Mutating an antibody Fv against the IPT/TIG domain of BACOVA_02650

The target is the IPT/TIG domain of BACOVA_02650 from Bacteroides ovatus: PYITRISATYPIKPGDQMTVIGGNFYEVQAVYLSTEQPAKDGTRPVDVQEITNYEVNNKYSQITLTAPA

The starting Fv, with heavy (HC) and light (LC) chains each numbered sequentially: VH: EVQLVESGGGLVQPGGSLRLSCAASGFTFSDYWMNWVRQAPGKGLEWVGEIKNKADGYTTHYAESVKGRFTISRDDSKNSLYLQMNSLKTEDTAVYYCARLHPFIESAYIRIVFGAPWGQGTTVTVSS VL: DIVMTQTPLSLSVTPGQPASISCKSSQSLVYSFGFNMLNWVLQKPGQSPQRLIYEASRRDSGVPDRFSGSGSGTDFTLKISRVEAEDVGVYYCMQNRDLPTFGQGTKLEIK

The predicted pose of the binder on its target:
């Protein structure tokens, strides 16, 4: 699987619709959304929330989710 | 259905060679890093090595115990992972598993986690 | 390489009683997004290994809620609140923060 882009407006607000665009989204077990972009080297903690109401399209190329409250 | 099926195990003498295969189905094999893990009789799990995907240059890494003797390769067109084992020793006797041990991707604000399948294993016995 | 140390190496538990397994890593397992890259893997008798817990505390699909993982940094725990006969097997912690490494395994038996 791979991500090509994320359709969202930042900063993310409760209720915002987001679309993760990519491919080969088979077997998705969990989707997480951070409130801030994490450091690329992984050294700076960010707040993260699991998204449980996500949907994968029938082509396995998109994941749609709504930012939680 | 996601499956990983190892094959090619058998009985071999010390100093011999053997090539194991892992056939993948039900997922996009070429997107994932893949791993070999072994388990000697009555012992715990031991990581053998990894091979990364095309995007990460097919880079390989090995446990010190097998470095220089084992080679991991893949053929994405055949959905297959391979382990070439040379200069085999009795301590290489084990069940060999292929597994997906890095089942996640990250981009910007998103992390996605996937399944982590293991194969059924194939038995290698190195004995005089 | 990151060394993973499990304790105990063997447990014998009466059905219905709790069990607890400790795993310590030689280095922090914290990764991007703040996740701890610690997994618990169960190998039931005669079966292939299967993932139970990922990211230290997240249950894999189909894993009963009597299994819980906790911990952060270098110290991690797997708890089974009420052991059942089907829980017998060997439990391994495994880190995938870097090149994967496994703990020695903890054999769980019913007494």
């Amino acid at each position: 699987p791979y991500i090509t882009r994320i359709s969202a407006t930042y900063p993310i607000k409760p209720g915002d619709q987001m679309t993760v665009i990519g491919g080969n989204f088979y077997e998705v077990q969990a989707v997480y959304l951070s409130t801030e972009q994490p450091a690329k080297d992984g050294t700076r903690p960010v707040d993260v929330q699991e998204i449980t109401n996500y949907e994968v399209n029938n082509k396995y190329s998109q994941i749609t989710l709504t930012a939680p409250a | 259905e996601v499956q990983l099926v190892e094959s090619g195990g058998g009985l071999v003498q010390p100093g011999g060679s053997l090539r194991l295969s892992c056939a993948a189905s039900g997922f996009t094999f070429s997107d994932y890093w893949m791993n070999w893990v072994r388990q000697a009789p009555g012992k715990g799990l031991e990581w053998v090595g990894e091979i990364k995907n095309k995007a990460d240059g097919y880079t390989t890494h090995y446990a010190e115990s097998v470095k220089g003797r084992f080679t991991i390769s893949r053929d994405d067109s055949k959905n297959s992972l391979y382990l070439q084992m040379n200069s085999l020793k009795t301590e290489d006797t084990a069940v060999y598993y292929c597994a997906r041990l890095h089942p996640f991707i990250e981009s910007a604000y998103i992390r996605i986690v996937f399944g982590a399948p293991w194969g059924q294993g194939t038995t290698v016995t190195v004995s005089s | 390489d990151i060394v993973m140390t499990q304790t105990p190496l063997s447990l014998s538990v009466t059905p219905g009683q709790p069990a607890s397994i400790s795993c310590k890593s030689s280095q922090s397992l914290v990764y991007s997004f703040g996740f701890n890259m610690l997994n618990w893997v169960l190998q039931k008798p005669g079966q292939s290994p299967q993932r139970l817990i990922y990211e230290a505390s997240r249950r894999d699909s189909g894993v009963p809620d009597r299994f819980s993982g906790s911990g952060s940094g270098t110290d991690f725990t797997l708890k089974i609140s009420r052991v059942e006969a089907e829980d017998v097997g060997v439990y391994y912690c495994m880190q995938n923060r870097d090149l994967p490494t496994f703990g020695q395994g903890t054999k769980l038996e019913i007494k």

All structures and binding effects described here are computed, not measured.

Q: Would glycine in place of HC Tyr58, serine in place of HC Pro103, threonine in place of HC Val113 and leucine in place of LC Met37 hurt the binder's grip?

A: No, binding is predicted to hold steady, so the starting Fv remains the parent sequence. In CDR-H3, HC Thr113 keeps valine's backbone hydrogen bonds with target Gln29 and Ala30. It trades packing against target Ala30 and Tyr32 for a hydrogen bond to the Ala30 backbone, perhaps an even exchange. The other mutated positions make no lasting contact before or after.

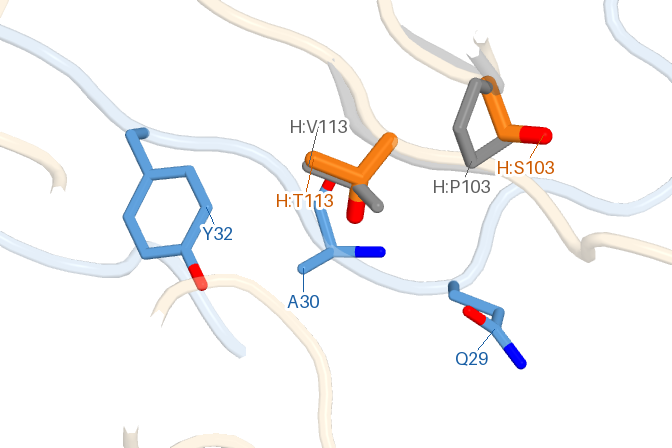
Threonine in place of HC Val113 and serine in place of HC Pro103, with old side chains gray, new ones orange, and target Gln29, Ala30 and Tyr32 blue. Dashes in these pictures mark polar contacts in a single prediction; some don't hold up in repeat predictions, and the text doesn't count them.

Q: Does phenylalanine in place of HC Tyr32, with leucine in place of HC Tyr109, weaken binding?

A: No, predicted binding strengthens, and both mutations enter the parent sequence. HC residue 32, in CDR-H1, rests on target Pro1 with or without its hydroxyl. In CDR-H3, HC Leu109 still meets target Tyr10 and pairs with the Ser34 backbone, but gives up Thr35, Glu36 and Gln37. A smaller side chain may let the loop settle better, though neither mutation is tested alone.

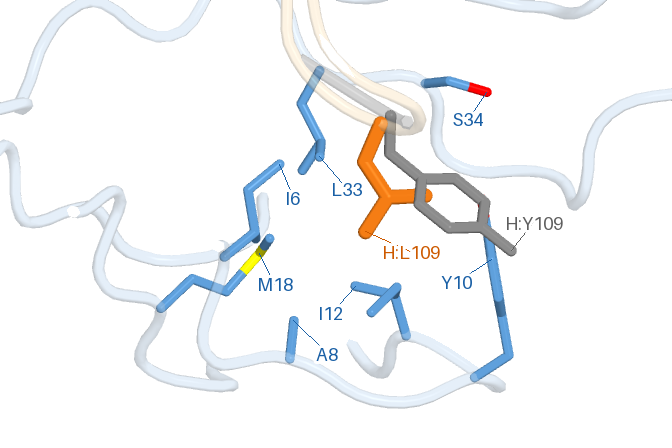
Leucine in place of HC Tyr109, with target Tyr10, Leu33 and Ser34.

Q: Could you tell me whether isoleucine in place of HC Asp31, leucine in place of HC Val113, lysine in place of HC Phe114 and serine in place of LC Asp60 improve affinity?

A: No, predicted affinity drops sharply, and no reliable complex emerges. In the parent, HC Phe114 of CDR-H3 lies against target Pro1, Glu27 and Val28, while HC Asp31 and LC Asp60 hydrogen-bond to target Asn24 and Gln29, respectively. Removing the ring and both carboxylates plausibly costs too much, but the blame cannot be apportioned.

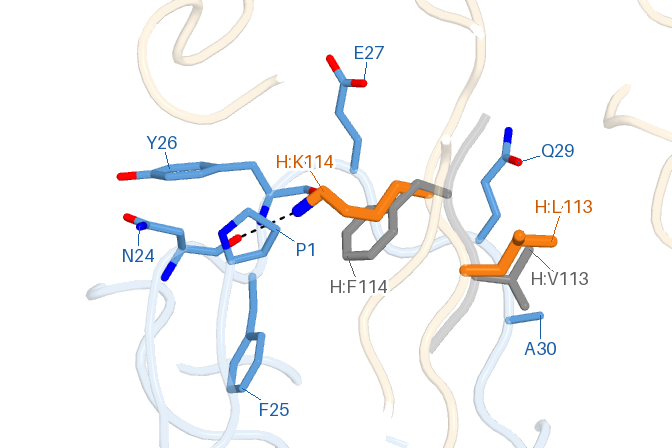
Lysine in place of HC Phe114 and leucine in place of HC Val113, with target Pro1, Glu27, Gln29 and Ala30.

Q: Would methionine in place of HC Leu109 and tyrosine in place of LC Asp60 loosen the binder's hold?

A: Yes, binding is expected to weaken. HC Met109 adds contacts with target Glu36 and Gln37, but LC Tyr60, in CDR-L2, only leans on target Gln29 where aspartate makes a hydrogen bond. The salt bridge from HC Arg100 to target Glu27 also goes. The added packing apparently fails to repay these polar losses.

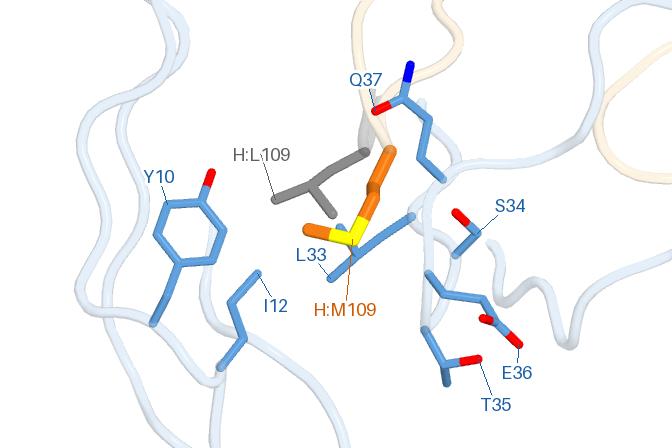
Methionine in place of HC Leu109, with target Tyr10, Ser34, Glu36 and Gln37.

Q: Does glycine in place of HC Ser107, with proline in place of HC Phe114, weaken binding?

A: Yes, severely in the prediction, which finds no dependable binding position. In the parent, HC Ser107 touches target Ile3. Glycine may make CDR-H3 floppier, while proline removes the ring lying on target Pro1 and Val28 and could distort the backbone pairing next door at HC Val113.

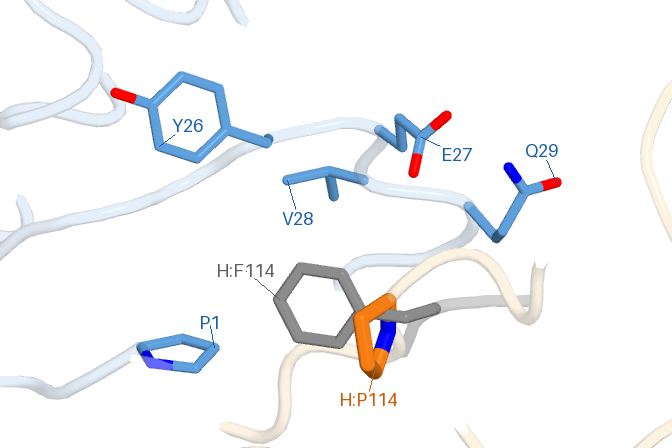
Proline in place of HC Phe114, with target Pro1, Glu27 and Val28.

Q: Is affinity improved by arginine in place of HC Phe27, asparagine in place of HC Thr28, phenylalanine in place of LC Gly34 and phenylalanine in place of LC Tyr54?

A: No, computed affinity falls. In CDR-H1, HC residue 27 moves from target Glu27 to a hydrogen bond with Tyr26, and HC residue 28 from target Asn24 to Pro1. LC Phe34 gains packing on target Tyr32 and Val48. However, framework residue LC Phe54 lacks the hydroxyl to bond with target Tyr32, and HC Asp31 and Arg100 lose their polar links to the target. Those losses may outweigh the gains.

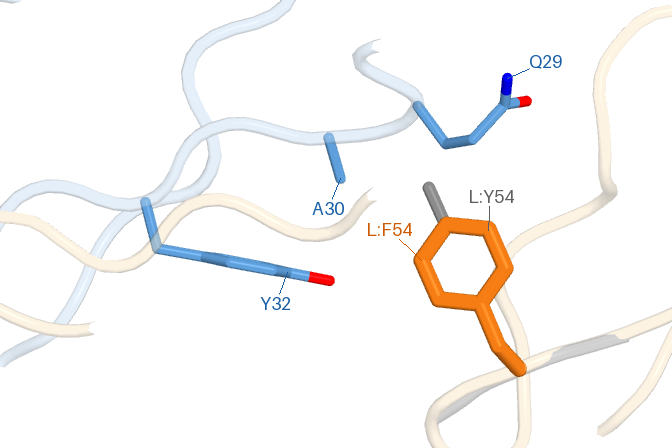
Phenylalanine in place of LC Tyr54, with target Gln29, Ala30 and Tyr32 and the old binder overlaid on the new pose.

Q: Would alanine in place of HC Ser107 and histidine in place of LC Arg58 hurt the grip?

A: Yes, modelled binding weakens. HC Ala107 still touches target Ile3, and LC His58, in CDR-L2, stays against target Tyr32 and even adds a hydrogen bond. These contacts do not explain the decline, although elsewhere HC Ile110 loses target Leu33 and HC Ile112 loses target Phe25.

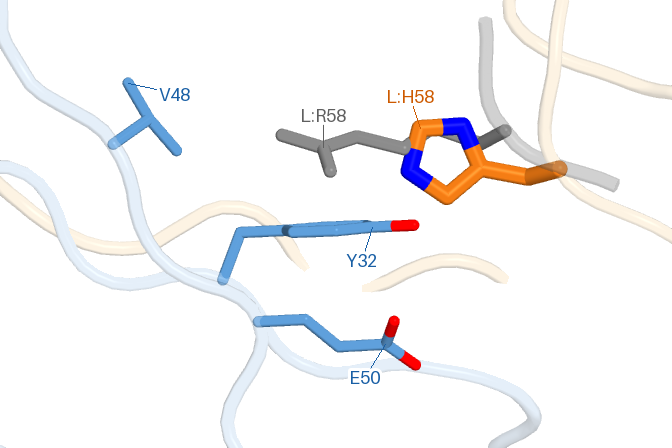
Histidine in place of LC Arg58, with target Tyr32, Val48 and Glu50.

Q: Do tyrosine in place of HC Phe32, valine in place of HC Ile105, valine in place of HC Leu109 and serine in place of LC Asn36 weaken binding?

A: No, predicted binding looks unaffected, and the parent sequence stays. HC Tyr32 keeps target Pro1. The shorter HC Val105, in CDR-H3, holds target Pro1 and Ile3 but loses Tyr2. HC Val109 exchanges target Tyr10 for Leu33 and Glu36 with its backbone pairing intact, and LC residue 36 stays out of contact. These conservative mutations seem tolerated as a group.

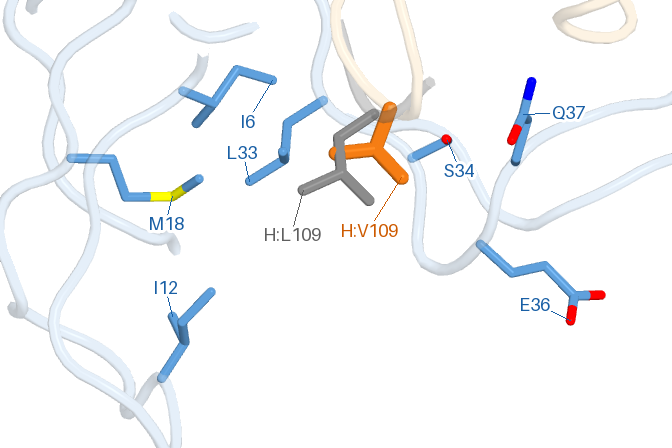
Valine in place of HC Leu109, with target Leu33, Ser34 and Glu36.

Q: Could you say whether tryptophan in place of HC Phe32, serine in place of HC Glu106, methionine in place of HC Ser107 and tyrosine in place of HC Arg111 improve affinity?

A: Yes, predicted affinity improves, and all four join the parent sequence. Where serine meets only target Ile3, the long, flexible HC Met107 also reaches Thr4 and Ile6 in the adjoining strand. HC Tyr111 keeps its backbone bond with target Tyr32 and now packs against that residue too. HC Trp32 still sits on target Pro1, and HC residue 106 still only grazes target Ile3. The added packing is a likely cause, though this step isolates no mutation.

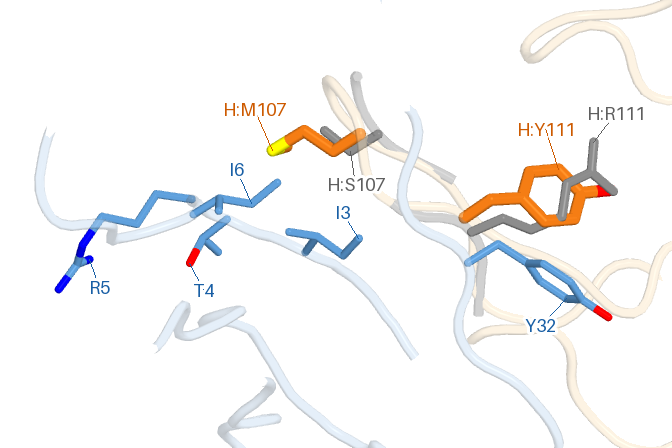
Methionine in place of HC Ser107 and tyrosine in place of HC Arg111, with target Ile3, Thr4, Ile6 and Tyr32.

Q: Would arginine in place of HC Tyr111 and tyrosine in place of HC Phe114 loosen the hold?

A: No, binding is expected to stay level, and neither mutation is kept. HC Arg111 retains the backbone bond to target Tyr32 without the packing. HC Tyr114 loses target Tyr26 but still covers Pro1, Glu27 and Val28. This suggests that either ring serves at HC 114, and that the ring at HC 111 is dispensable.

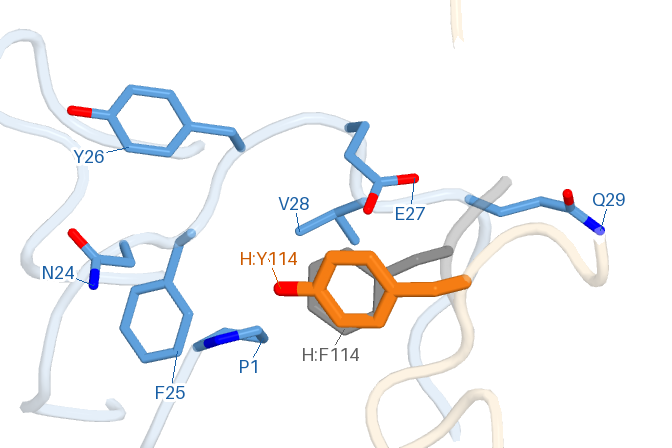
Tyrosine in place of HC Phe114, with target Pro1, Tyr26, Glu27 and Val28.

Q: Does methionine in place of HC Phe114, with threonine in place of LC Phe33, weaken binding?

A: Yes, the predicted loss is large, and the binder cannot be placed with confidence. Two rings disappear together: HC Phe114 from target Pro1 and Tyr26 through Val28, and LC Phe33, in CDR-L1, from target Ser34 and Pro38. Methionine may be a poor substitute for a flat ring, but either mutation could be responsible.

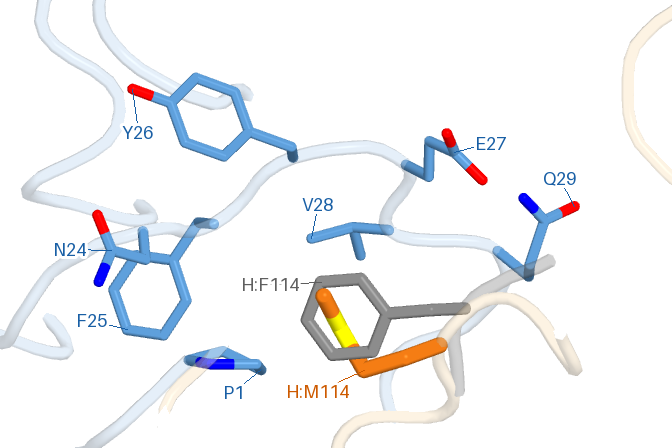
Methionine in place of HC Phe114, with target Pro1, Tyr26, Glu27 and Val28.

Q: Is affinity improved by tryptophan in place of HC Ile105 and methionine in place of LC Arg97?

A: No, computed affinity falls steeply. HC Trp105 keeps target Pro1, Tyr2 and Ile3 and adds a hydrogen bond to the Pro1 backbone, while LC residue 97, in CDR-L3, loses only a glancing contact with target Asp41. Yet HC Asp31 loses its bond to target Asn24, and HC Arg100 its salt bridge. The bulky indole may push its neighbours out of position.

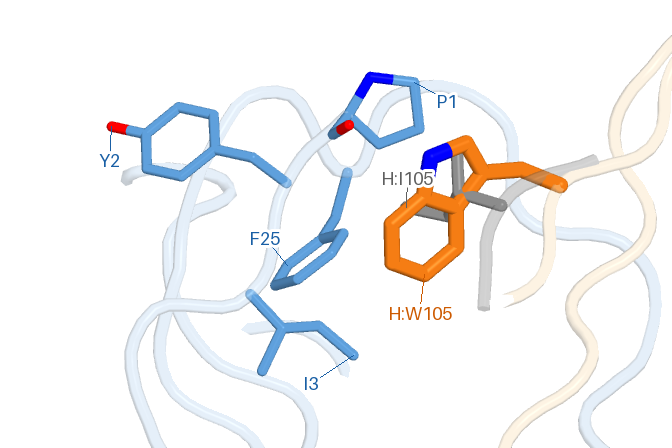
Tryptophan in place of HC Ile105, with target Pro1, Tyr2 and Ile3.

Q: Would tryptophan in place of HC Ile110 and serine in place of LC Tyr31 hurt the grip?

A: Yes, modelled binding is much weaker. HC Ile110, in CDR-H3, rests on target Ile6 and Val20; tryptophan also reaches target Met18, Val31, Leu33 and Leu65. LC Ser31 merely brushes target Pro45. Wedging a large ring among these hydrophobic strand residues may disturb the fit, since the HC Arg100 salt bridge and some packing by HC Ile105 and Met107 vanish. More contact need not mean a better interface.

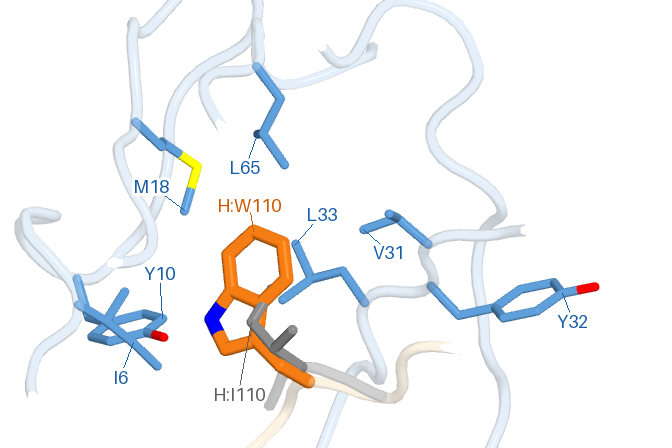
Tryptophan in place of HC Ile110, with target Ile6, Met18, Val31, Leu33 and Leu65.

Q: Does threonine in place of HC Leu109, with tyrosine in place of LC Arg58, weaken binding?

A: No, it strengthens predicted binding, and both mutations pass into the parent sequence. HC Thr109 keeps its backbone bond and packing with target Ser34 while letting go of Glu36. LC Tyr58 lies on target Tyr32, as arginine does. The contacts hardly explain the gain; threonine's preference for extended strands, or a better ring-to-ring fit, may contribute.

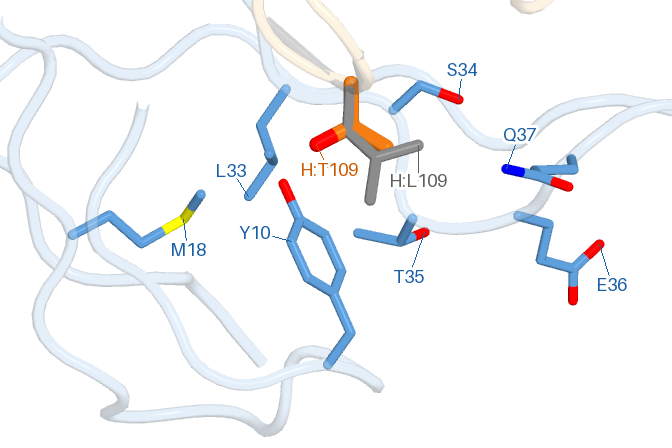
Threonine in place of HC Leu109, with target Leu33, Ser34 and Glu36.

Q: Could you tell me whether lysine in place of both HC Asp31 and LC Phe33 improves affinity?

A: No, predicted affinity drops greatly, with no trustworthy complex to inspect. In the parent, HC Asp31 of CDR-H1 touches target Pro1 and hydrogen-bonds to Asn24, and LC Phe33 lies on target Ser34. Reversing one charge and replacing a ring with another charge could disrupt either patch.

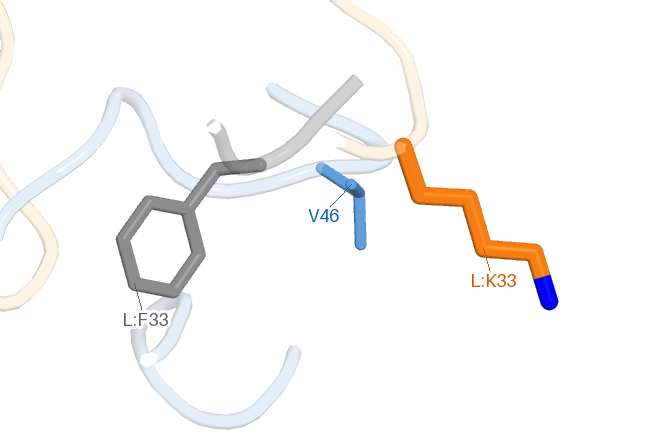
Lysine in place of LC Phe33, with target Val46 and the old binder overlaid on the new pose.

Q: Would alanine in place of HC Met107 and threonine in place of HC Val113 loosen the hold?

A: Yes, binding is expected to weaken. HC Met107 spans target Ile3, Thr4, Arg5 and Ile6 in this parent, whereas alanine reaches only Ile3. HC Thr113 keeps valine's contacts and adds a hydrogen bond to target Ala30. Because that threonine also appears in the neutral first step, shortening the methionine is the likelier cause.

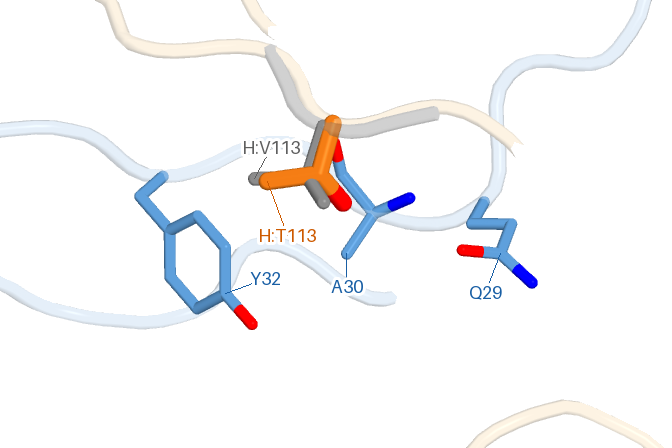
Threonine in place of HC Val113, with target Gln29, Ala30 and Tyr32.

Q: Does methionine in place of HC Ser106, with valine in place of HC Met107, weaken binding?

A: Yes, it is predicted to. HC Val107 touches only target Ile3, and HC Met106 loses even serine's faint contact there. Methionine thus seems useful specifically at HC 107, where reach appears to matter as well as hydrophobicity. Neither mutation is kept.

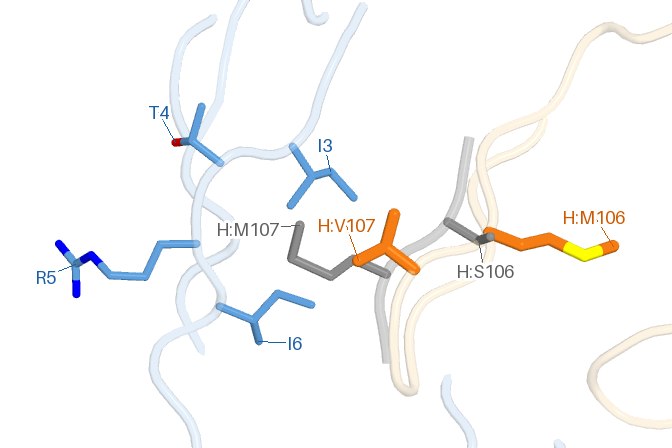
Valine in place of HC Met107 and methionine in place of HC Ser106, with target Ile3 through Ile6.

The best design carries HC Trp32, Ser106, Met107, Thr109 and Tyr111 with LC Tyr58, and is predicted to bind far better than the starting Fv: VH: EVQLVESGGGLVQPGGSLRLSCAASGFTFSDWWMNWVRQAPGKGLEWVGEIKNKADGYTTHYAESVKGRFTISRDDSKNSLYLQMNSLKTEDTAVYYCARLHPFISMATIYIVFGAPWGQGTTVTVSS VL: DIVMTQTPLSLSVTPGQPASISCKSSQSLVYSFGFNMLNWVLQKPGQSPQRLIYEASYRDSGVPDRFSGSGSGTDFTLKISRVEAEDVGVYYCMQNRDLPTFGQGTKLEIK

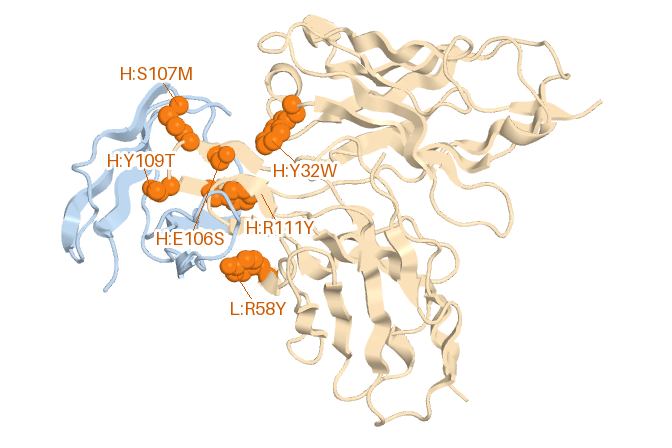
The final complex, with the target pale blue, the binder pale orange and side chains that differ from the start as orange spheres.

The predictions favor a CDR-H3 that pairs like an extra strand with the target, through backbone bonds from HC 109, 111 and 113 to target Ser34, Tyr32, Ala30 and Gln29. These binder positions allow some variety: threonine, leucine or valine at HC 109, tyrosine or arginine at HC 111, and valine or threonine at HC 113. Around them, the favored side chains are medium-sized aliphatics at HC 105 and 110, a long methionine at HC 107 and an aromatic ring at HC 114.

The favored design also surrounds target Tyr32 with LC Phe35, Tyr54 and Tyr58, keeps LC Phe33, and preserves polar links from HC Asp31, HC Arg100 and LC Asp60 to target Asn24, Glu27 and Gln29, respectively. Although mutations are only ever tested in combination, the predictions argue against tryptophan at HC 105 or 110, short side chains at HC 107, non-aromatic residues at HC 114 or LC 33, and extra packing bought at the cost of those polar links.